# Redesigning a minibinder against a bacterial YbaK-type domain

The target is a YbaK/aminoacyl-tRNA synthetase-associated domain-containing protein from Bacteria, a family best known for removing amino acids wrongly attached to tRNA. The binder is a 79-residue minibinder. Every structure and every shift in binding described here is computed, by a model that judges predicted interfaces; nothing has been measured.

Target sequence: MPDVEEYLKSNGIEFVRHEHPAIFTMADEEKYCPHIPGVAGKNLVIKGKKTGRIFLVILATAKRADLKKFAKIAGESKISFAGPEILREKLDLEPGSVSPFGLINDKNHEIFVYIDKELYETDLLNFHPNINTASLEITKEMFRKFLELLQNKIEIIEL

Starting design: MDEKDEEIVSDIIKKIYKKYAKNPEKPSIQIEFLEDDGLELSFNLDKEKLKEFKKEFKKELKEKVPKNAEKILKNIKIV

Predicted starting complex, target first:
Amino acid sequence: MPDVEEYLKSNGIEFVRHEHPAIFTMADEEKYCPHIPGVAGKNLVIKGKKTGRIFLVILATAKRADLKKFAKIAGESKISFAGPEILREKLDLEPGSVSPFGLINDKNHEIFVYIDKELYETDLLNFHPNINTASLEITKEMFRKFLELLQNKIEIIEL
Amino acid sequence: MDEKDEEIVSDIIKKIYKKYAKNPEKPSIQIEFLEDDGLELSFNLDKEKLKEFKKEFKKELKEKVPKNAEKILKNIKIV
Repeated sequence: MPDVEEYLKSNGIEFVRHEHPAIFTMADEEKYCPHIPGVAGKNLVIKGKKTGRIFLVILATAKRADLKKFAKIAGESKISFAGPEILREKLDLEPGSVSPFGLINDKNHEIFVYIDKELYETDLLNFHPNINTASLEITKEMFRKFLELLQNKIEIIEL
Repeated sequence: MDEKDEEIVSDIIKKIYKKYAKNPEKPSIQIEFLEDDGLELSFNLDKEKLKEFKKEFKKELKEKVPKNAEKILKNIKIV
């Protein structure tokens, strides 16, 4: 698996690394990471049950995902979360460690990326670098620079 | 389900996961509480350990969040 931080540095994408205990929930975030700058993002890998399409949905950790609304926006009649086997196959990641930076492992650019507009327009963000014991503080400009490197189809939506 | 109940449920999940995980210091787990009171849980436990997890999870829910235990069990999806 390529080192996320080395990939970002080699492409001129600036960030600040923060280490912390493992984060599983919003309550853990408030307990362990009250001083990490930026809005924390979360990353849901979703499968269209009939189409087989794989989605990465990115939104603020504090925001509760509305999967019915997402399915309608994406034009999917039935969806589910992708299981560990799909995460390993498509992203080379484990549950709890998914991040937008995992998209560097999607060699065929098959994953459809949907980003919540509120998060997309947030000036300062943090995401895990494919491990849940660190967070990368990244500006809106640097996050968008990363997105521009991707060949995946990316849509900004209102969730 | 309110935030206090979600915290209790999360603590139950983490406690049982640590018992059965091959590497509890490097956890591979995602807990997602959804807008419609759904709960999605993803982790890498094998089939035998998943059976034991479900058994203990059901028991702990009934003891610690008895008002919501059946609703949670009905709405949880483990992937």

In the predicted complex, the binder meets the target through its first helix, the loop that follows, and two neighboring strands. On the helix, binder Glu6 forms a salt bridge with target Arg64, while binder Lys14 pairs with target Asp28 and lies against target Phe24. In the loop, binder Pro27 touches target Ala22 and Phe24, and binder Ser28 touches target Glu94.

The first strand runs through the middle of the site. Binder Ile29 covers target Phe24 and shares a backbone hydrogen bond with target Pro95. Binder Glu32 forms a salt bridge with target Lys42 and also contacts target Leu44 and Phe81, the latter shared with binder Leu34. Just beyond, the backbone of binder Glu35 hydrogen-bonds to that of target Ala65. On the second strand, binder Glu40 rests on target Phe81 and binder Ser42 on target Pro95; binder Asn44, in the next loop, hydrogen-bonds to target Arg88. The site therefore mixes greasy surface with charges of both signs.

## K14N with E35W

With the starting design as the template, K14N and E35W together are predicted to lower affinity for the target. Lys14, on the helix, had a salt bridge with target Asp28 and contact with target Phe24. Glu35, in the loop after the first strand, touched target Asp66 and held target Ala65 through its backbone. Neither new side chain is placed with confidence. Asparagine is uncharged, so it cannot replace the lysine's salt bridge, which probably contributes to the loss, but the pair was tested only together and the blame cannot be divided. The starting design remains the template.

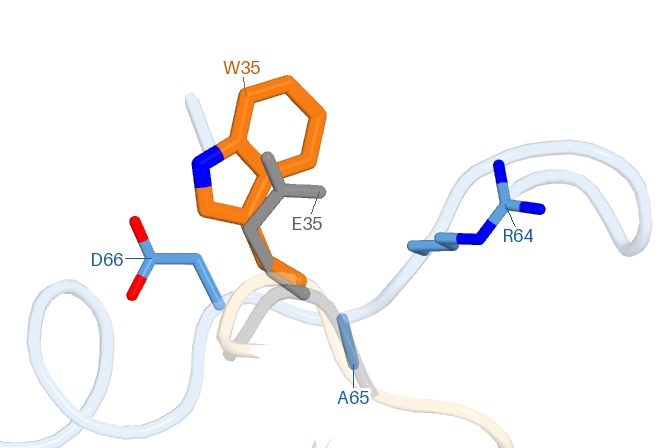
Close-up of E35W, with the old side chain in gray, the new one in orange, and target residues Arg64, Ala65 and Asp66 in blue. Each close-up shows one of several predicted models, with close polar atoms joined by dashes; some don't hold up in repeat predictions, and the text doesn't count them.

## S42W

Model output for S42W indicates impaired binding to the target. Ser42 sits on the second strand, where its small side chain meets target Pro95. Tryptophan keeps that contact, adds target Phe81, and gains a hydrogen bond to the backbone of target Ala82. Nearby, binder Ser28 exchanges its packing against target Glu94 for a hydrogen bond to the same residue. The contacts alone would suggest a gain, so they do not explain the result; the sheer size of the indole may be costly here. The template does not change.

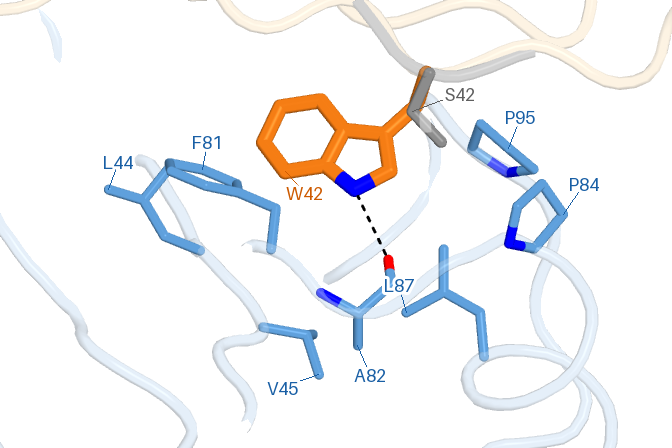
Close-up of S42W beside target residues Phe81, Ala82 and Pro95.

## Q30M

Probably, Q30M leaves the binder binding the target just as tightly, according to the model. Gln30 lies on the first strand and makes only light contact with target Asn43, Leu44, Pro95 and Gly96. Methionine settles more firmly against target Phe81 and Pro95. A plausible reading is that the added nonpolar contact is offset by the loss of a polar side chain. The replacement is not carried forward.

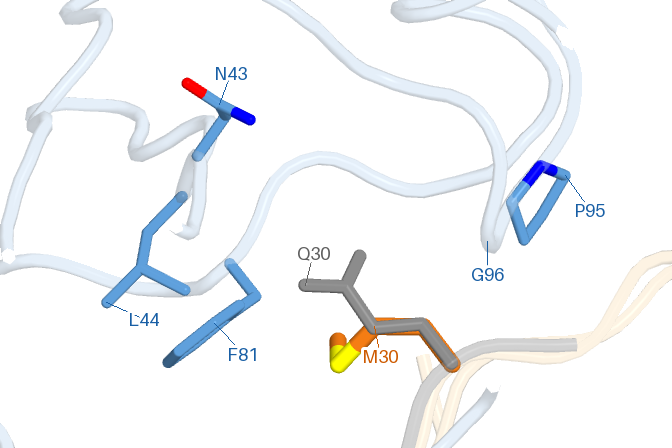
Close-up of Q30M with target residues Asn43, Leu44, Phe81, Pro95 and Gly96.

## F33D

Following F33D, the complex with the target is predicted to be far less stable. Phe33 is on the first strand, yet it only grazes target Arg64, and the aspartate that replaces it has no confident position. So large a loss cannot be read from so slight a contact. The likelier inference is that the phenylalanine matters to the binder itself, where a small charged group is a poor substitute for a large aromatic one. The template keeps Phe33.

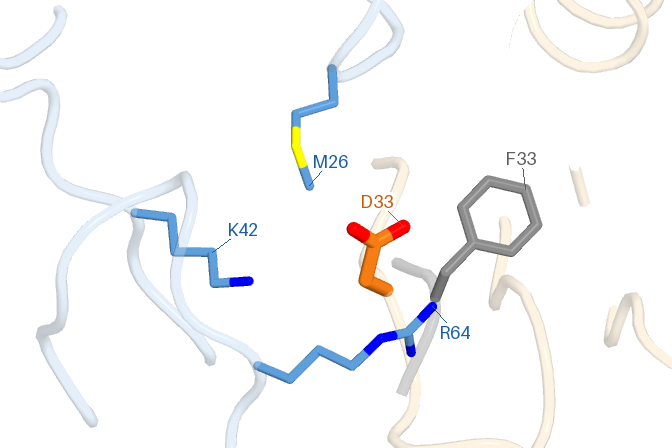
Close-up of F33D with target residues Met26, Lys42 and Arg64.

## S28P

In the presence of S28P, binding to the target appears diminished in the model. Ser28 is in the loop leading into the first strand, against target Glu94. Proline holds that same contact, but the neighboring binder Pro27 loses its touch on target Ala22. That small change is the only visible one and hardly accounts for the outcome; proline's stiffness may suit this loop poorly. Serine stays in the template.

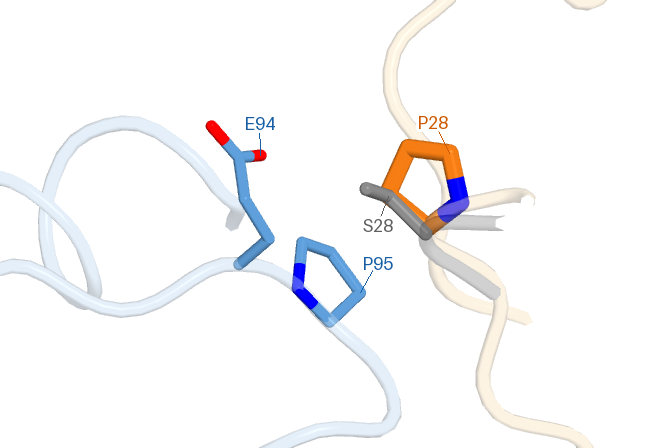
Close-up of S28P with target residues Glu94 and Pro95.

## E40D

The complex between the target and the E40D variant is predicted to bind less tightly than the template. Glu40, on the second strand, lies along target Phe81. Aspartate carries the same charge on a shorter side chain and still reaches that phenylalanine, while binder Asn44 loses its hydrogen bond to target Arg88. Since charge is unchanged, the shorter reach is the likeliest source of the trouble. The template again stands.

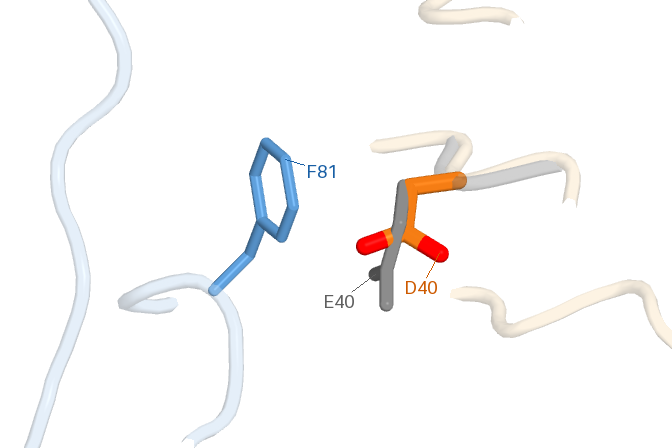
Close-up of E40D against target residue Phe81.

## S42V

With the starting design still the template, S42V is predicted to raise affinity for the target. The serine touched only target Pro95; valine covers target Phe81, Gly83 and Pro95, and binder Asn44 now rests on target Pro84. A compact nonpolar side chain probably suits this greasy patch better than a small polar one, and better than the much bulkier tryptophan. S42V is carried forward, and the design containing it becomes the template.

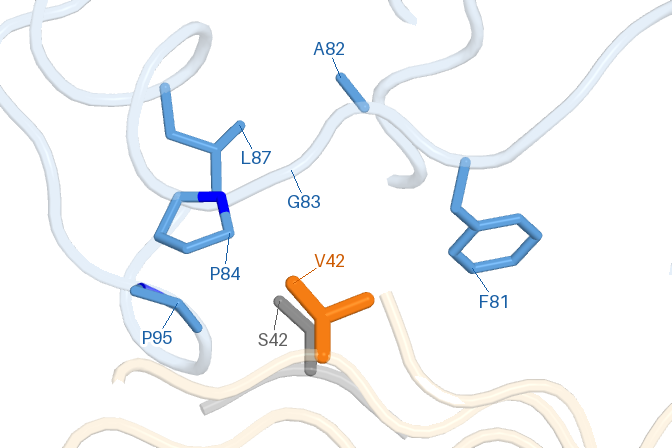
Close-up of S42V with target residues Phe81, Gly83, Pro84 and Pro95.

## I29M

Model output for I29M indicates unaltered binding to the target. Ile29 begins the first strand, lying on target Phe24 and sharing a backbone hydrogen bond with target Pro95. Methionine retains both. Two contacts fade elsewhere: binder Ser28 with target Glu94, and binder Asn44 with target Pro84. One flexible nonpolar side chain in place of a branched one appears to satisfy target Phe24 equally well. The template retains Ile29.

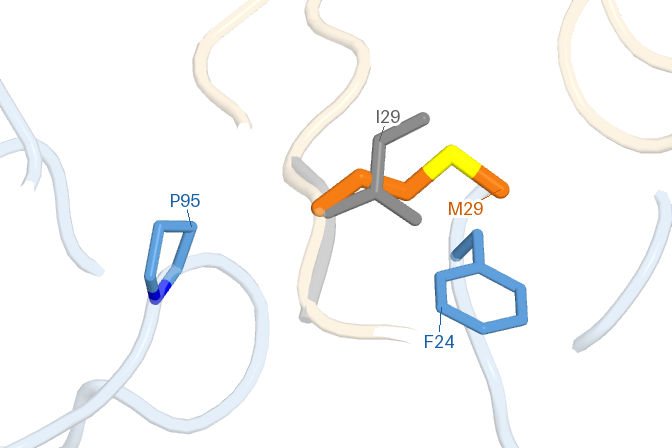
Close-up of I29M with target residues Phe24 and Pro95.

## S28G

Probably, S28G leaves the binder binding the target just as tightly, by the model's estimate. Glycine gives up the serine's contact with target Glu94 but forms a backbone hydrogen bond with target Pro95. Around it, binder Pro27 moves its contact from target Phe24 to target Ser97, binder Gln30 gains a hydrogen bond to the backbone of target Asn43, and binder Asn44 leaves target Pro84. These gains and losses seem to cancel. Ser28 stays for now.

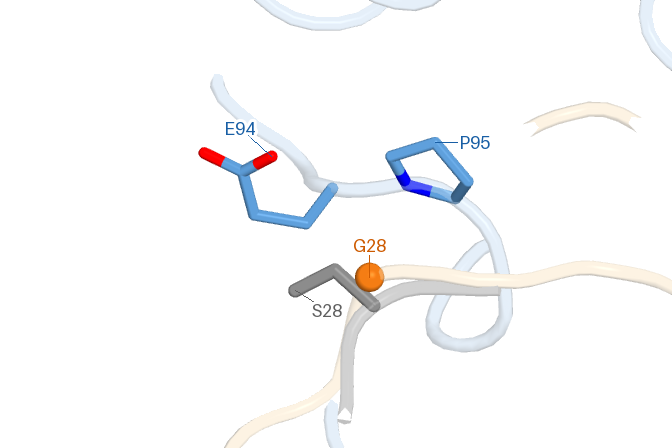
Close-up of S28G with target residues Glu94 and Pro95.

## F33A

Following F33A, the complex with the target is predicted to be far less stable. In this template Phe33 brushes target Thr25 and Arg64, no more, and the alanine has no confident position. Alanine is nonpolar, so the damage done by aspartate at this position need not have come from charge alone. Both results fit a need for a large aromatic side chain, probably within the binder rather than against the target. The template is unchanged.

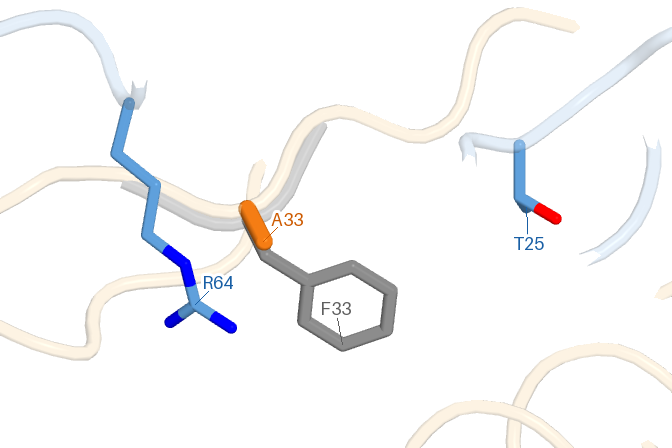
Close-up of F33A with target residues Thr25 and Arg64.

## E32D

In the presence of E32D, binding to the target appears diminished in the model. Glu32, in the middle of the first strand, forms a salt bridge with target Lys42 and touches target Leu44 and Phe81. Aspartate keeps only the contact with Phe81. There are gains at a distance: the backbone of binder Met1 hydrogen-bonds to target Arg64, binder Glu7 reaches target Ala27, and binder Glu35 touches target Ala65. Binder Ser28 loses target Glu94. The shorter acid probably falls short of the lysine, and the new contacts do not make up for it. Glu32 is kept.

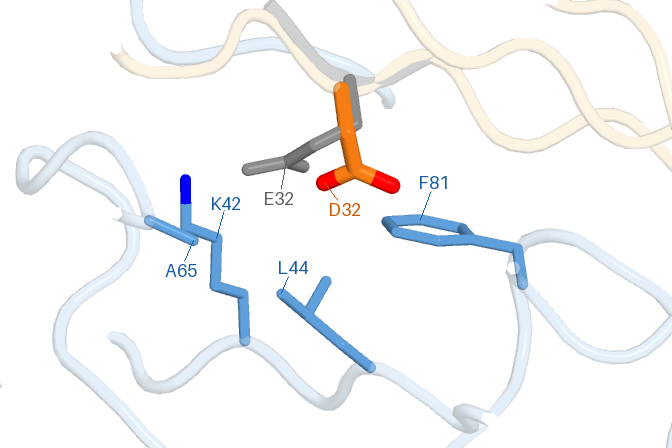
Close-up of E32D with target residues Lys42, Leu44, Ala65 and Phe81.

## E3K

The complex between the target and the E3K variant is predicted to bind as tightly as the template. Glu3, near the start of the helix, has no lasting contact with the target. Lysine reverses the charge and forms a salt bridge with target Glu30, while binder Ser28 loses its contact with target Glu94. The new pairing is chemically sensible, but it seems to add little, perhaps because a charge pair at the edge of an interface remains exposed to water. The replacement is not adopted.

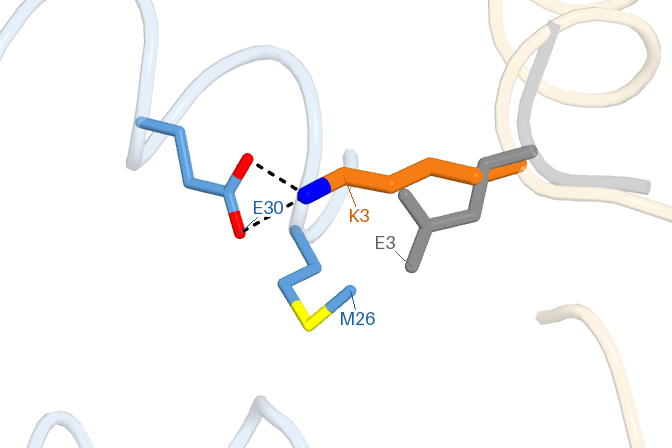
Close-up of E3K with target residues Met26 and Glu30.

## I29Y

With the S42V design as the template, I29Y is predicted to keep affinity for the target at baseline. Tyrosine, like isoleucine, lies on target Phe24 and keeps the backbone hydrogen bond with target Pro95. Binder Ser28 exchanges its contact with target Glu94 for a hydrogen bond to the backbone of target Pro95, and binder Asn44 loses target Pro84. The position evidently tolerates an aromatic side chain as well as an aliphatic one, provided it can cover target Phe24. Ile29 remains.

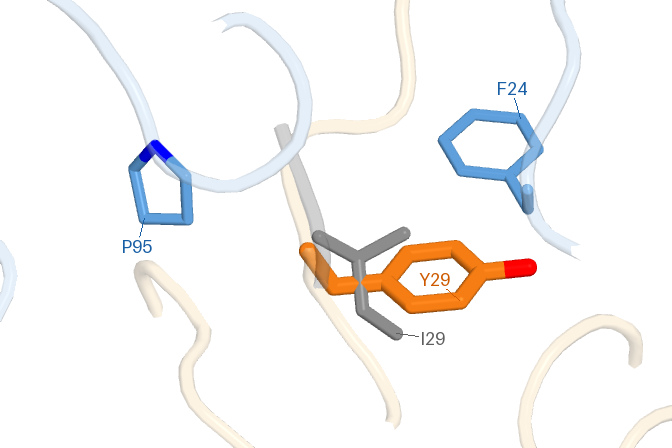
Close-up of I29Y with target residues Phe24 and Pro95.

## I29E

Model output for I29E indicates impaired binding to the target. Glutamate preserves the backbone hydrogen bond with target Pro95 but loses the packing against target Phe24, which isoleucine, methionine and tyrosine all maintain. Elsewhere, binder Lys22 comes close to target Arg88, a like charge, and binder Asn44 leaves target Pro84. A charged side chain is probably a poor partner for the aromatic ring of Phe24. The template stays as it was.

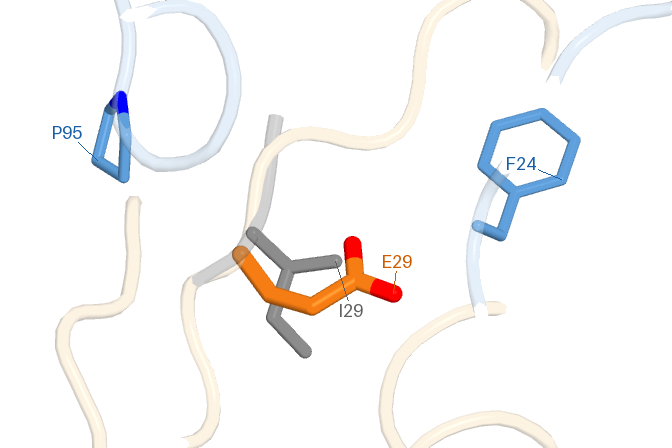
Close-up of I29E with target residues Phe24 and Pro95.

## F43L

Probably, F43L leaves the binder binding the target more tightly, according to the model. Phe43 is on the second strand and only skims target Pro84 and Pro95; leucine does the same. The changes are in its surroundings. Binder Ile29 adds a backbone hydrogen bond with target Gly96, binder Gln30 gains one to the backbone of target Asn43, and binder Asn44 shifts from target Pro84 to Pro95. Against this, binder Ser28 loses target Glu94 and binder Val79 loses target Phe81. Position 43's own contacts do not explain the gain; the smaller side chain may let its neighbors settle better. F43L joins S42V in the new template.

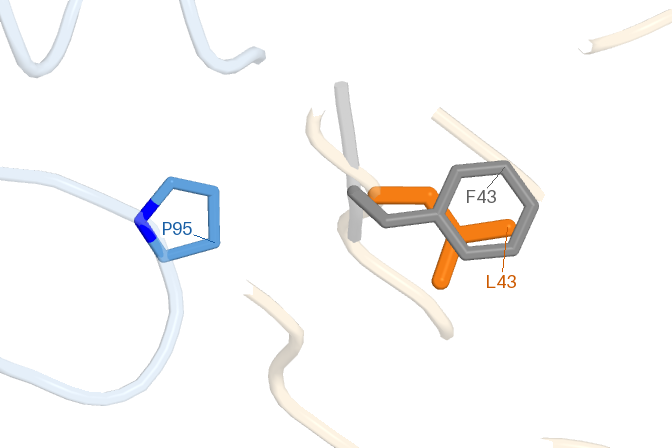
Close-up of F43L with target residue Pro95.

## S28G with I29M

Following S28G and I29M together, the complex with the target is predicted to be more stable. Gly28 gives up light contact with target Glu94 and forms a backbone hydrogen bond with target Pro95. Met29 still covers target Phe24 and keeps its backbone bond to Pro95, though not the one to Gly96. The helix now engages more fully: binder Ser10 and Lys14 touch target Thr25, and binder Lys18 touches target Phe24. Binder Pro27 leaves Phe24, and binder Ile31 leaves Thr25.

Each replacement was neutral alone, but in a template that still had Phe43. The gain may therefore depend on the pair, on Leu43, or on both, and neither replacement can claim it. Both are carried forward.

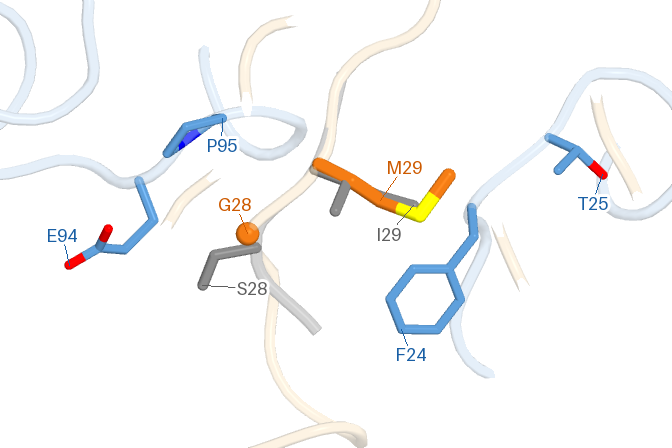
Close-up of S28G and I29M with target residues Phe24, Thr25, Glu94 and Pro95.

## E7K with E25N

In the presence of E7K and E25N, binding to the target appears unaffected in the model. On the helix, Glu7 barely met target Ala27; lysine packs against it and forms a salt bridge with target Glu30. In the loop, Asn25 makes the same faint contacts with target Ala22 and Phe24 as the glutamate did. The added charge pair brings no visible benefit, although a small effect of one replacement could be hidden by the other. Neither is kept.

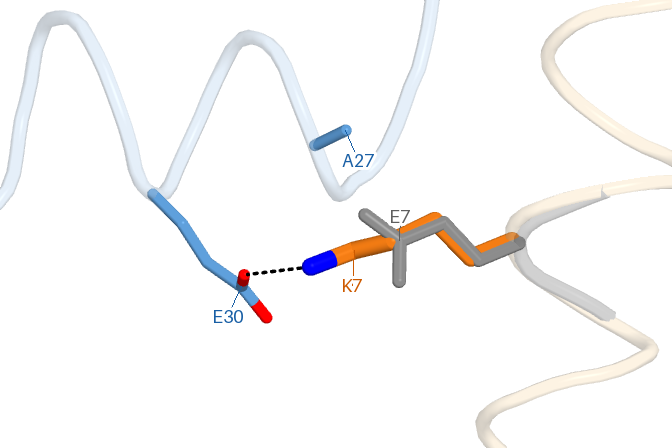
Close-up of E7K with target residues Ala27 and Glu30.

## D11E

The complex between the target and the D11E variant is predicted to bind as tightly as the template. Asp11, on the helix, makes no lasting contact with the target. The longer glutamate forms a hydrogen bond with target Thr25 but also comes close to target Asp28, which carries the same charge. That repulsion may cancel the benefit of the bond. Asp11 stays.

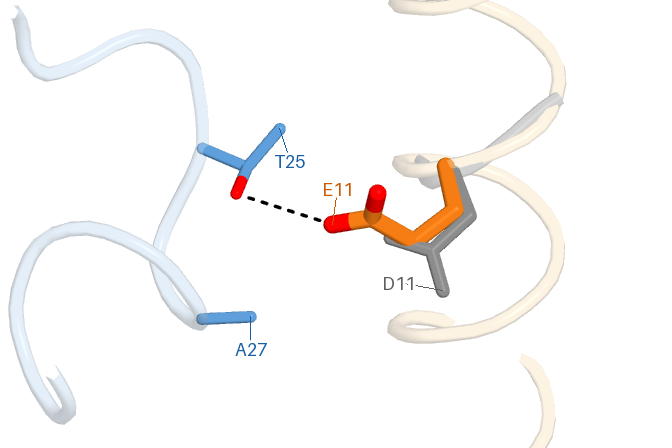
Close-up of D11E with target residues Thr25 and Ala27.

## The final design

The overall best is the design that combines S28G, I29M, S42V and F43L. It is predicted to bind far more tightly than the starting design, and the model places its interface with confidence.

Final sequence: MDEKDEEIVSDIIKKIYKKYAKNPEKPGMQIEFLEDDGLELVLNLDKEKLKEFKKEFKKELKEKVPKNAEKILKNIKIV

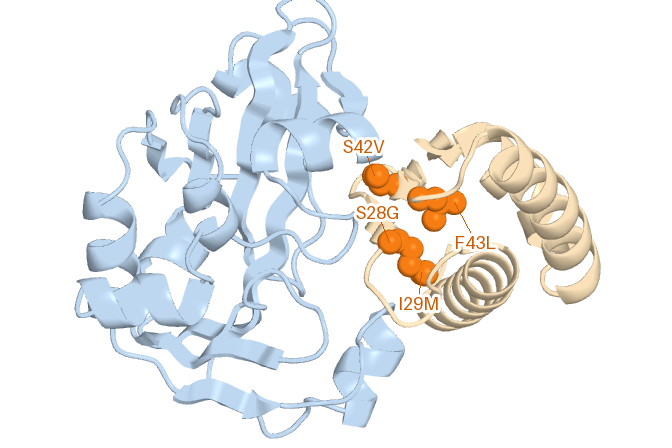
The whole final complex, with the target in pale blue, the binder in pale orange, and the side chains that differ from the starting design as orange spheres.

## What this target wants from a binder

The predictions favor a binder that covers the target's greasy patches with nonpolar side chains of suitable size and meets its charges with partners of the right length. Against target Phe81, Gly83 and the nearby prolines, binder position 42 does best with compact, nonpolar valine; serine covers less, and tryptophan is predicted to be worse despite its extra contacts. Against target Phe24, position 29 accepts isoleucine, methionine or tyrosine, but not the charge of glutamate.

Acid length matters on the strands. Glu32 reaches target Lys42, and Glu40 lies along target Phe81; shortening either to aspartate is predicted to weaken binding. The salt bridges from binder Lys14 to target Asp28 and from binder Glu6 to target Arg64 persist in the final design. Keeping Lys14 and Glu35 is the cautious choice, though they were replaced only together.

Some positions matter beyond their contacts. Phe33 scarcely touches the target, yet losing it to aspartate or alanine brings the largest predicted losses, so it is best left alone. Leucine is favored over phenylalanine at position 43, for reasons the contacts leave open. In the loop at position 28, glycine is tolerated alone and is part of a favorable pair with Met29, whereas proline is best avoided.

Finally, new polar contacts from the outer face of the helix promise little. Changes at positions 3 and 11, and at position 7 alongside one at 25, created salt bridges or a hydrogen bond without any predicted gain. An added contact is a reason to test a replacement, not proof that it helps.